# Fitting a minibinder to a DUF6898 domain

This site on a DUF6898 domain-containing protein from Alphaproteobacteria poses a problem of mixed chemistry. Hydrophobic side chains lie among charged and polar groups across several strands and a helix, and a binder has to cover the former without stranding the latter away from water.

Target sequence: MKEVILEFIVHGSYVKVSAVDPVSGTEVSIVGDRKAEQSYLESVATKKLAMVLKKNAQVRGHGFSSDSC

Starting 94-residue minibinder: SNNEGSAAFLSREEMARESKGFVRFLRKNLPDPKSRRLIDRVERLAPEVVRELSEEAFGEVIRILTKLAQKYPEYEEYFQDFLEAMYEFLEKNQ

Here is the predicted structure of the unmutated complex.
């Protein structure tokens, strides 16, 4: 249910797909074959964004905040 | 400056070194004969992208890695990281 902003930029025989999470501002991109199905390209970009968001959440969750005194 | 979220831009020598390491990764992890032939082509194409700034060669690398990623989806993130680095290298160096 999360909103993702997708943009496609065609470069001759290949395409760049950008995915942005508007809540965090996190942006990722992938490149793919222009002839690949658009739904496949969208899933690759969306999966990459999800993985980066998960990694960022883990980094913040591992941000050691308690030094026991 | 505000290079937030921006990957360090690679020099030609650094991009060439990254490309060789990436090919080595592919050979180690994708050993089947059909993938080996495609990897051999990536190895020959990468210098054309890095040294000659060939967008035609880059398009072919993308096509090959897209095929490999469909066969080996567990490596899709690594392939995309490499392709993005090469894309940004080309964009910066024209």
């Amino acid at each position: 249910m999360k909103e993702v902003i997708l943009e496609f930029i065609v470069h001759g025989s290949y395409v760049k797909v950008s995915a942005v999470d508007p809540v965090s501002g996190t942006e990722v991109s992938i490149v793919g074959d222009r002839k690949a199905e658009q739904s496949y390209l969208e899933s690759v970009a969306t999966k990459k964004l999800a993985m980066v968001l998960k990694k960022n959440a883990q980094v913040r969750g591992h941000g050691f905040s308690s030094d026991s005194c | 400056s505000n290079n937030e979220g921006s990957a360090a831009f690679l020099s030609r020598e650094e991009m060439a070194r990254e490309s060789k390491g990436f090919v080595r990764f592919l050979r180690k992890n994708l050993p089947d004969p059909k993938s080996r032939r495609l990897i051999d082509r990536v190895e020959r194409l990468a210098p054309e992208v890095v040294r000659e700034l060939s967008e035609e060669a880059f398009g072919e690398v993308i096509r090959i890695l897209t095929k490999l990623a469909q066969k080996y989806p567990e490596y899709e993130e690594y392939f995309q990281d490499f392709l993005e680095a090469m894309y940004e290298f080309l964009e910066k160096n024209q």

All structures and outcomes here are computed, and none has been checked by experiment.

At the start, binder helix 3 rests on target Y14 and V31 to D33, while helix 4 runs from target Y40 and V44 across to target H11 and K16. Residues belong to the binder unless marked as the target's.

## Step 1: G to W at position 59, L to Y at position 83

G59 in helix 3 grazes target S13 and Y14, and L83 in helix 4 rests on target V31. Predicted binding is much weaker, with no reliable pose. Crowding by the larger rings is a plausible cause.

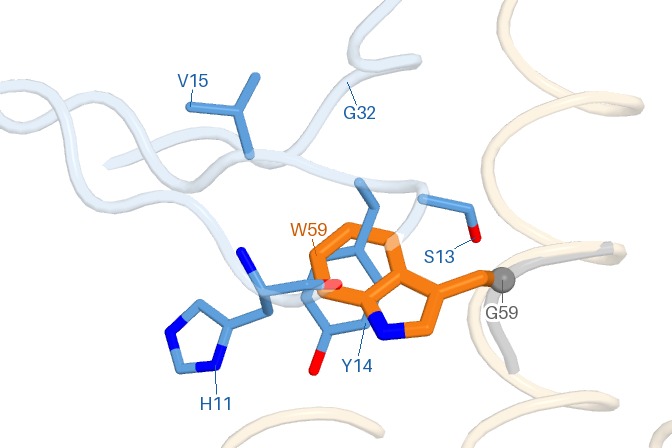
G to W at position 59, overlaid on the earlier pose, with the old residue gray, the new orange, and target residues including S13 and Y14 blue. Only one of the repeated predictions is pictured each time, with dashes for its possible hydrogen bonds; the text follows the consensus of the predictions, so the two can differ.

## Step 2: I to H at position 62, Y to R at position 87

I62 in helix 3 covers target Y14, V31 and G32. Y87 in helix 4 hydrogen-bonds to target H11 and contacts target Y14, K16 and V31. The variant ranks lower and cannot be placed confidently. Both replacements probably bring too much polarity to this patch.

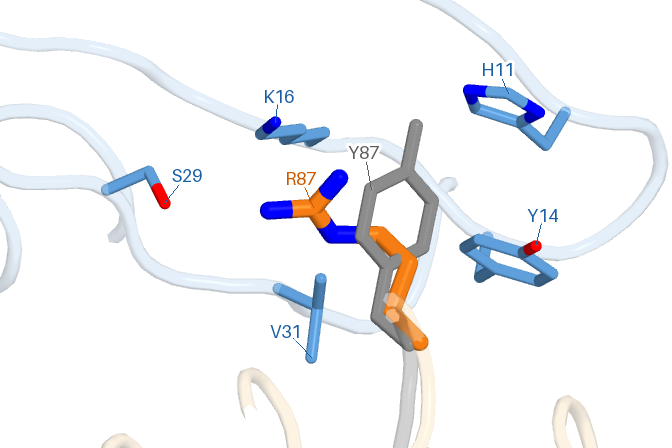
Y to R at position 87, overlaid on the earlier pose beside target H11, Y14 and K16.

## Step 3: E to K at position 76, Q to L at 80, E to T at 84

Along helix 4, E76 and E84 form salt bridges with target K47 and K48 respectively, and Q80 hydrogen-bonds to the backbone of target V31. Computed binding goes down. The pose is uncertain, though these side chains could not reproduce those interactions.

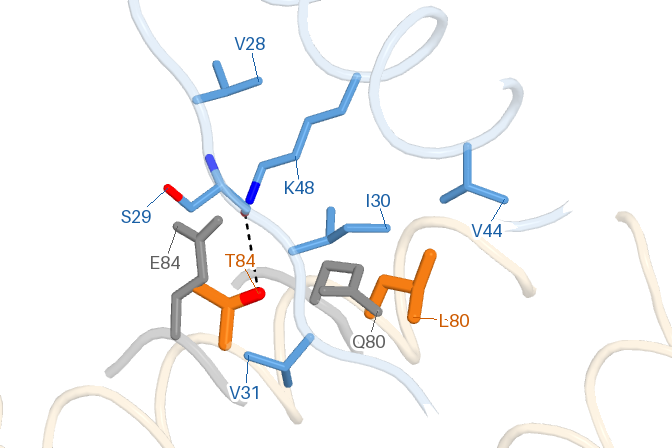
Q to L at position 80 and E to T at 84, near target I30, V31 and K48.

## Step 4: I to V at position 62, A to G at position 69

I62 sits on target Y14, V31 and G32, while A69, further along helix 3, skims target Y40. Predicted binding is much stronger, making this the best design so far.

V62 and G69 keep the same neighbours. T66 gains a hydrogen bond to the backbone of target D33, and D81 loses its salt bridge to target K48. Smaller residues may let helix 3 settle better, but the credit cannot be divided between them.

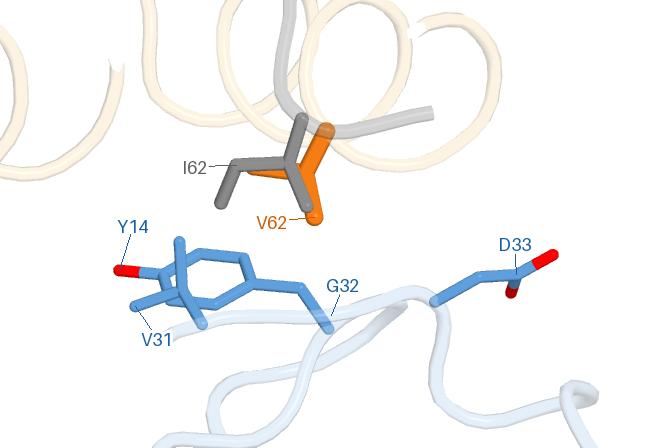
I to V at position 62, against target Y14, V31 and G32.

## Step 5: G to I at position 59, E to R at position 76

G59 lies close to target S13 and Y14, and E76 engages target Y40, V44 and K47. This pair comes out far behind in the prediction, without a dependable pose. Isoleucine may not fit, and arginine may repel target K47.

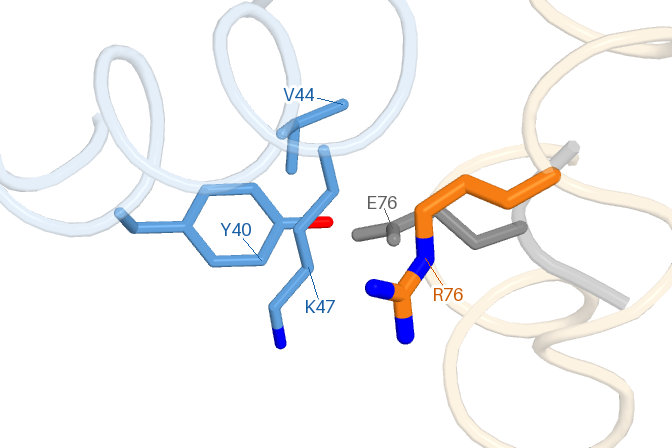
E to R at position 76, beside target Y40, V44 and K47.

## Step 6: G to K at position 69, Q to M at 80, E to F at 84

G69 brushes target Y40, Q80 bonds to the target backbone, and E84 pairs with target K48. Computed binding drops sharply. M80 still covers target I30 and V44, and F84 finds target S29, but the salt bridge and the backbone bonds from positions 80 and 66 disappear. Packing apparently does not compensate.

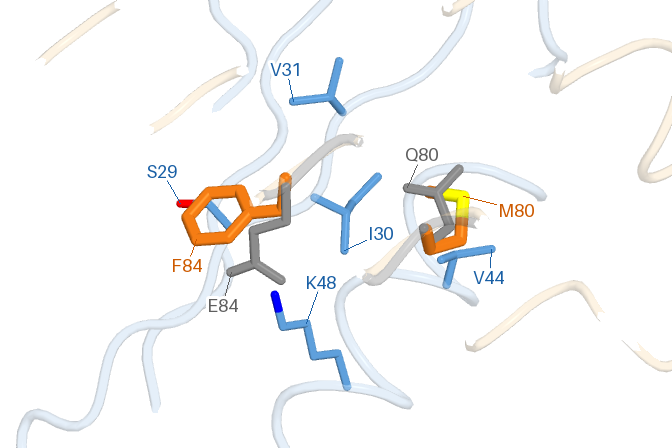
Q to M at position 80 and E to F at 84 near target S29 and I30, with the old binder overlaid on the new pose.

## Step 7: R to W at position 63, G to S at 69, Y to K at 87

R63 leans on target D33, G69 borders target Y40, and Y87 lies against target Y14 and K16. The design ranks far lower. W63 and S69 keep similar contacts, but K87 approaches target K16, suggesting charge repulsion.

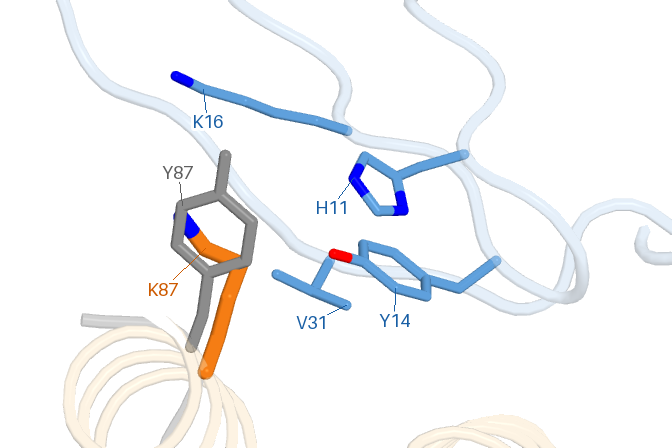
Y to K at position 87, with target Y14, K16 and V31.

## Step 8: G to A at position 69, Y to E at position 87

Alanine returns beside target Y40, and glutamate replaces the ring on target Y14 and K16. Predicted binding is weaker. E87 makes a salt bridge with target K16 but leaves target Y14. The ring may be worth more than the charge pair, although A69 could also contribute.

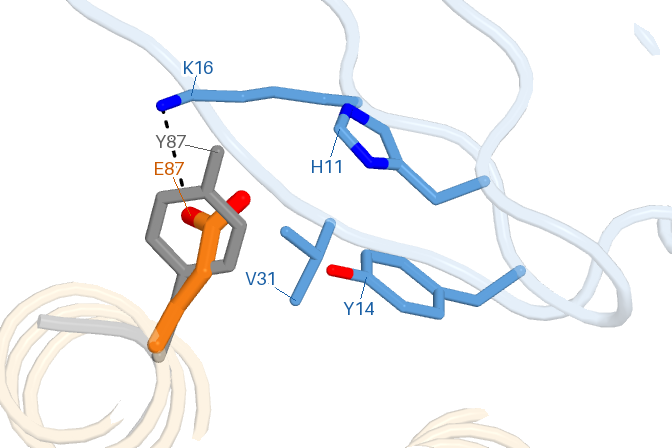
Y to E at position 87, with target Y14 and K16.

## Step 9: V to P at position 62, R to W at position 63

V62 contacts target Y14, V31 and G32, and R63 contacts target D33. The mutations are expected to hurt badly. W63 gains a backbone hydrogen bond to target D33, but P62 loses target V31 and G32. Proline probably also distorts the helix.

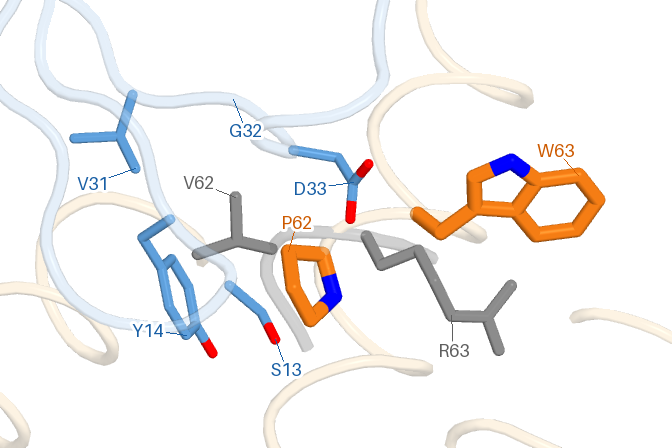
V to P at position 62 and R to W at 63, near target Y14 and D33.

## Step 10: E to D at position 55, E to R at position 76

E55 in helix 3 just reaches target Y14, while E76 touches target Y40, V44 and K47. Computed binding falls steeply. D55 and R76 hydrogen-bond to target Y14 and Y40 respectively, yet the salt bridge to target K47 goes, and positions 76 and 80 both leave target V44. Those losses may outweigh the bonds.

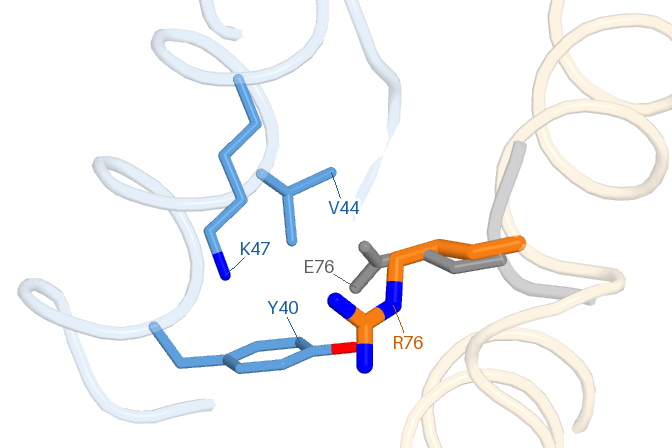
E to R at position 76, with target Y40, V44 and K47.

## Step 11: R to K at position 63, T to R at position 66

Both original residues touch target D33, with T66 bonding to its backbone. The variant ranks much lower. R66 trades that bond for a salt bridge to the same residue, and K63 sits near target K35. The lost bond and the adjacent positive charges are both plausible costs.

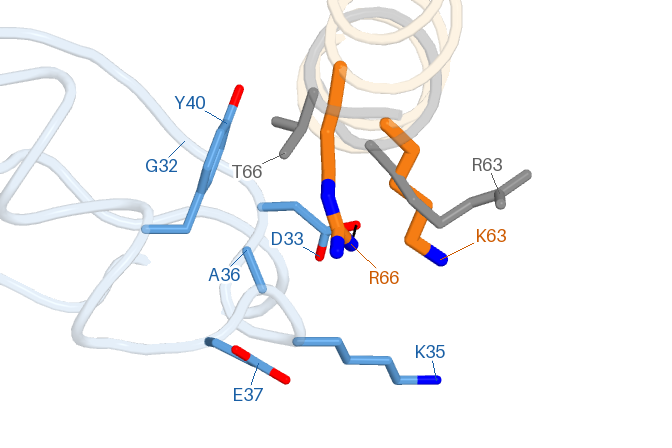
T to R at position 66 and R to K at 63, around target D33 and K35.

## Step 12: E to F at position 55, T to Y at 66, Y to W at 87

E55 grazes target Y14, T66 holds target D33, and Y87 covers target Y14 and K16. Predicted binding is far weaker, and no convincing pose emerges. The added bulk may keep the helices from seating.

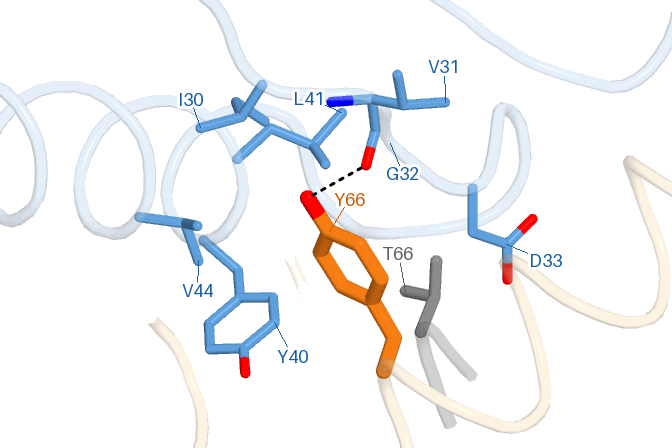
T to Y at position 66, near target G32, D33 and Y40.

## Step 13: E to M at position 76, Q to Y at position 80

E76 bonds with target Y40 and K47, and Q80 with the backbone of target V31. The pair comes out behind in the prediction. Both replacements still contact target V44, but the polar bonds vanish, which likely explains the decline.

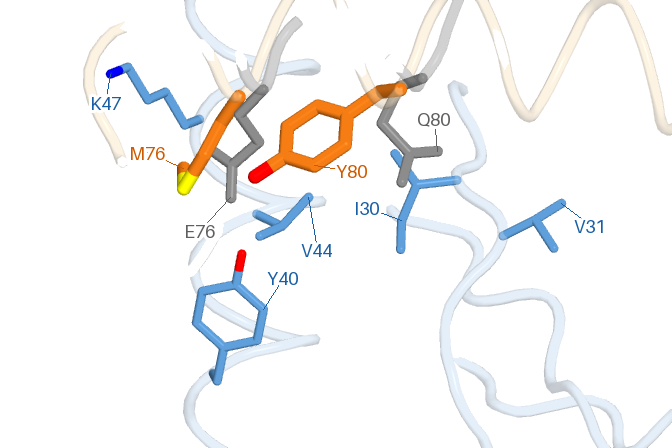
Q to Y at position 80 and E to M at 76, beside target I30, Y40 and V44.

## Step 14: F to H at position 58, T to G at 66, L to M at 83

F58 in helix 3 rests on target Y14, T66 on target D33, and L83 on target V31. Computed binding goes down a long way, leaving the placement unresolved. Glycine lacks threonine's hydroxyl and histidine is more polar than phenylalanine, so either could matter.

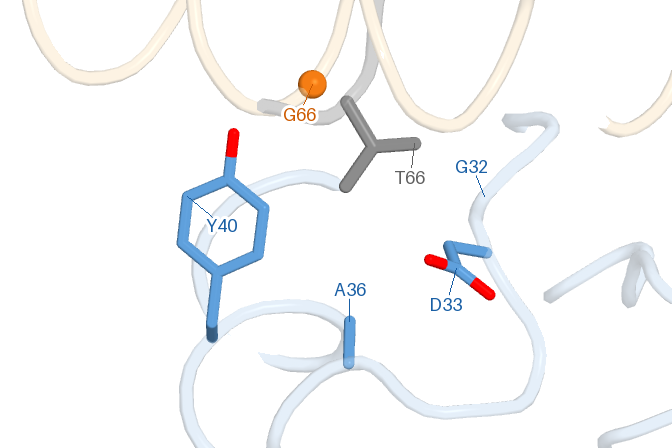
T to G at position 66, near target D33 and A36.

## Step 15: Y to V at position 75, E to R at position 91

Neither Y75, in a loop, nor E91, in helix 4, touches the target consistently. The variant ranks higher, and both mutations carry forward.

R91 lies against target H11 and hydrogen-bonds to it, while V75 makes no lasting contact. F58 gains target V31 as L83 loses it, and E76 gives up its bond to target Y40. The arginine contact may help, but its effect is not isolated.

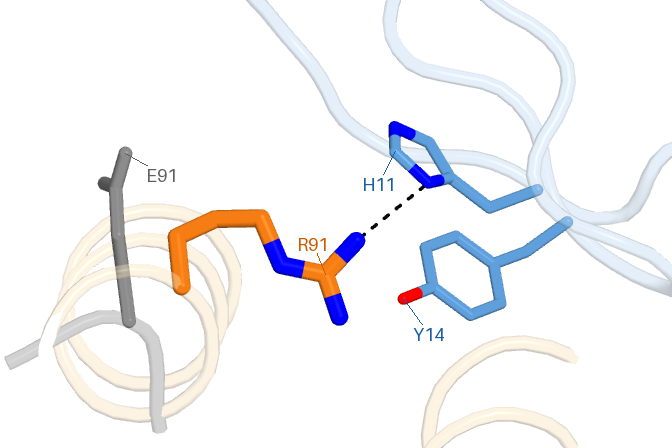
E to R at position 91, beside target H11 and Y14.

## Step 16: E to V at position 76, E to V at 84, Y to F at 87

E76 touches target V44 and pairs with target K47. E84 bonds with target S29 and K48, and Y87 with target H11. Predicted binding is stronger, and this becomes the best design so far.

V76 rests on target V44, V84 on target I30, and F87 on target H11, Y14, K16 and V31. The polar bonds go, as does a salt bridge from E88 to target K16. Exposed charge pairs compete with water, so compact hydrophobic contacts may be worth more here.

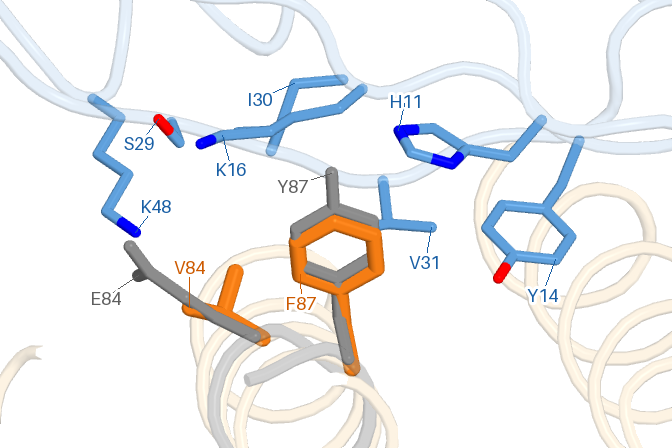
Y to F at position 87 and E to V at 84, with target H11, Y14 and I30.

## Step 17: F to N at position 58, Q to E at 80, R to A at 91

F58 covers target Y14 and V31, Q80 bonds to the target backbone, and R91 now only brushes target H11 and Y14. The design falls far behind in the prediction. N58 and A91 make no lasting contact, and E80 hardly reaches target I30. Lost aromatic packing probably matters, as may glutamate's inability to donate glutamine's hydrogen bond.

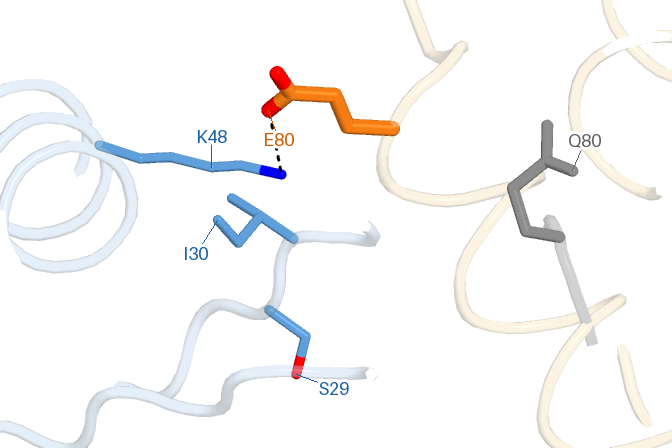
Q to E at position 80 near target I30 and K48, with the old binder overlaid on the new pose.

## Step 18: E to L at position 55, G to K at 59, L to V at 83

E55 now hydrogen-bonds to target Y14, G59 skims target S13 and Y14, and L83 grazes target V31. Computed binding is much weaker. K59 meets target S13 and V83 meets target V31, but the bond from position 55 goes and F58 leaves target V31. Despite new polar contacts elsewhere, lysine may wedge helix 3 outward, consistent with the other large residues tried there.

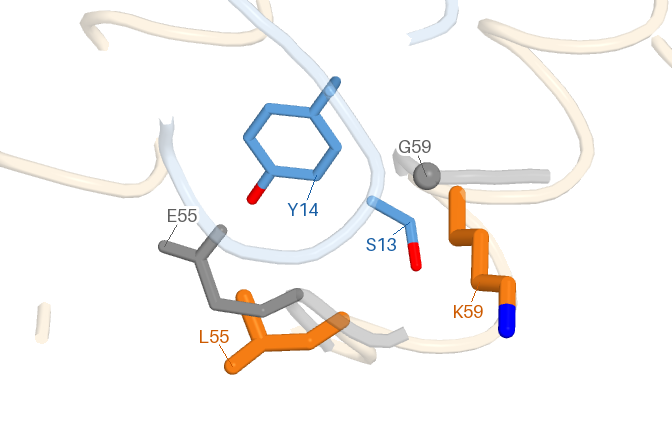
G to K at position 59 and E to L at 55, beside target S13 and Y14.

## Step 19: S to A at position 6, R to Q at position 36

S6 in a loop and R36 in helix 2 have no persistent target contact. The ranking is essentially unchanged, and neither mutation is kept. Their replacements also stay off the interface, which probably explains this.

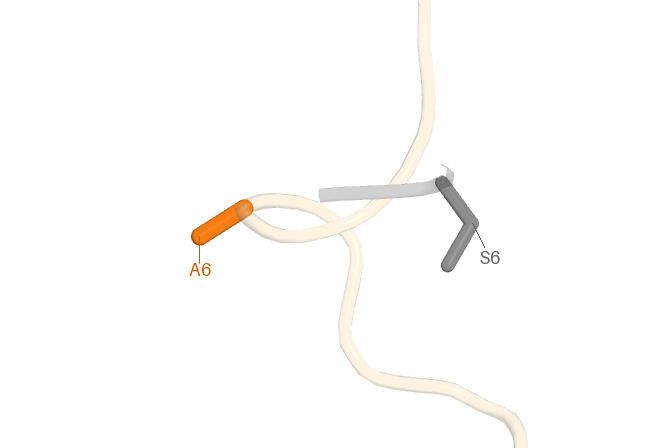
S to A at position 6, with the old binder overlaid on the new pose and no target residue nearby.

## What this target wants from a binder

The best design overall comes from step 16 and ranks far above the start, with a confidently predicted interface. It carries V62, G69, V75, V76, V84, F87 and R91.

Final sequence: SNNEGSAAFLSREEMARESKGFVRFLRKNLPDPKSRRLIDRVERLAPEVVRELSEEAFGEVVRILTKLGQKYPEVVEYFQDFLVAMFEFLRKNQ

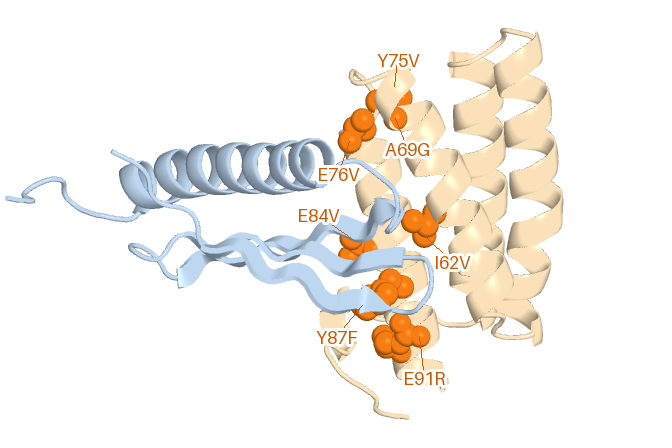
The final complex, with the target pale blue, the binder pale orange, and side chains that differ from the start as orange spheres.

The predictions favor a compact hydrophobic face: F58, V62 and F87 around target Y14 and V31, with V76 on target V44 and V84 on target I30. They also favor keeping T66 and Q80, neutral polar side chains that hydrogen-bond to the target backbone at D33 and V31. At the rim, E55, R63, Q70 and E77 meet target Y14, D33, Y40 and M51 respectively, and glycine appears to suit the close approaches at positions 59 and 69.

Because mutations always come in groups, each preference is an inference. The predictions argue against bulk at 59 or 66, proline at 62, positive charge at 76 and either charge at 87. Above all, they favor keeping the aromatic packing and backbone hydrogen bonds over trading them for salt bridges.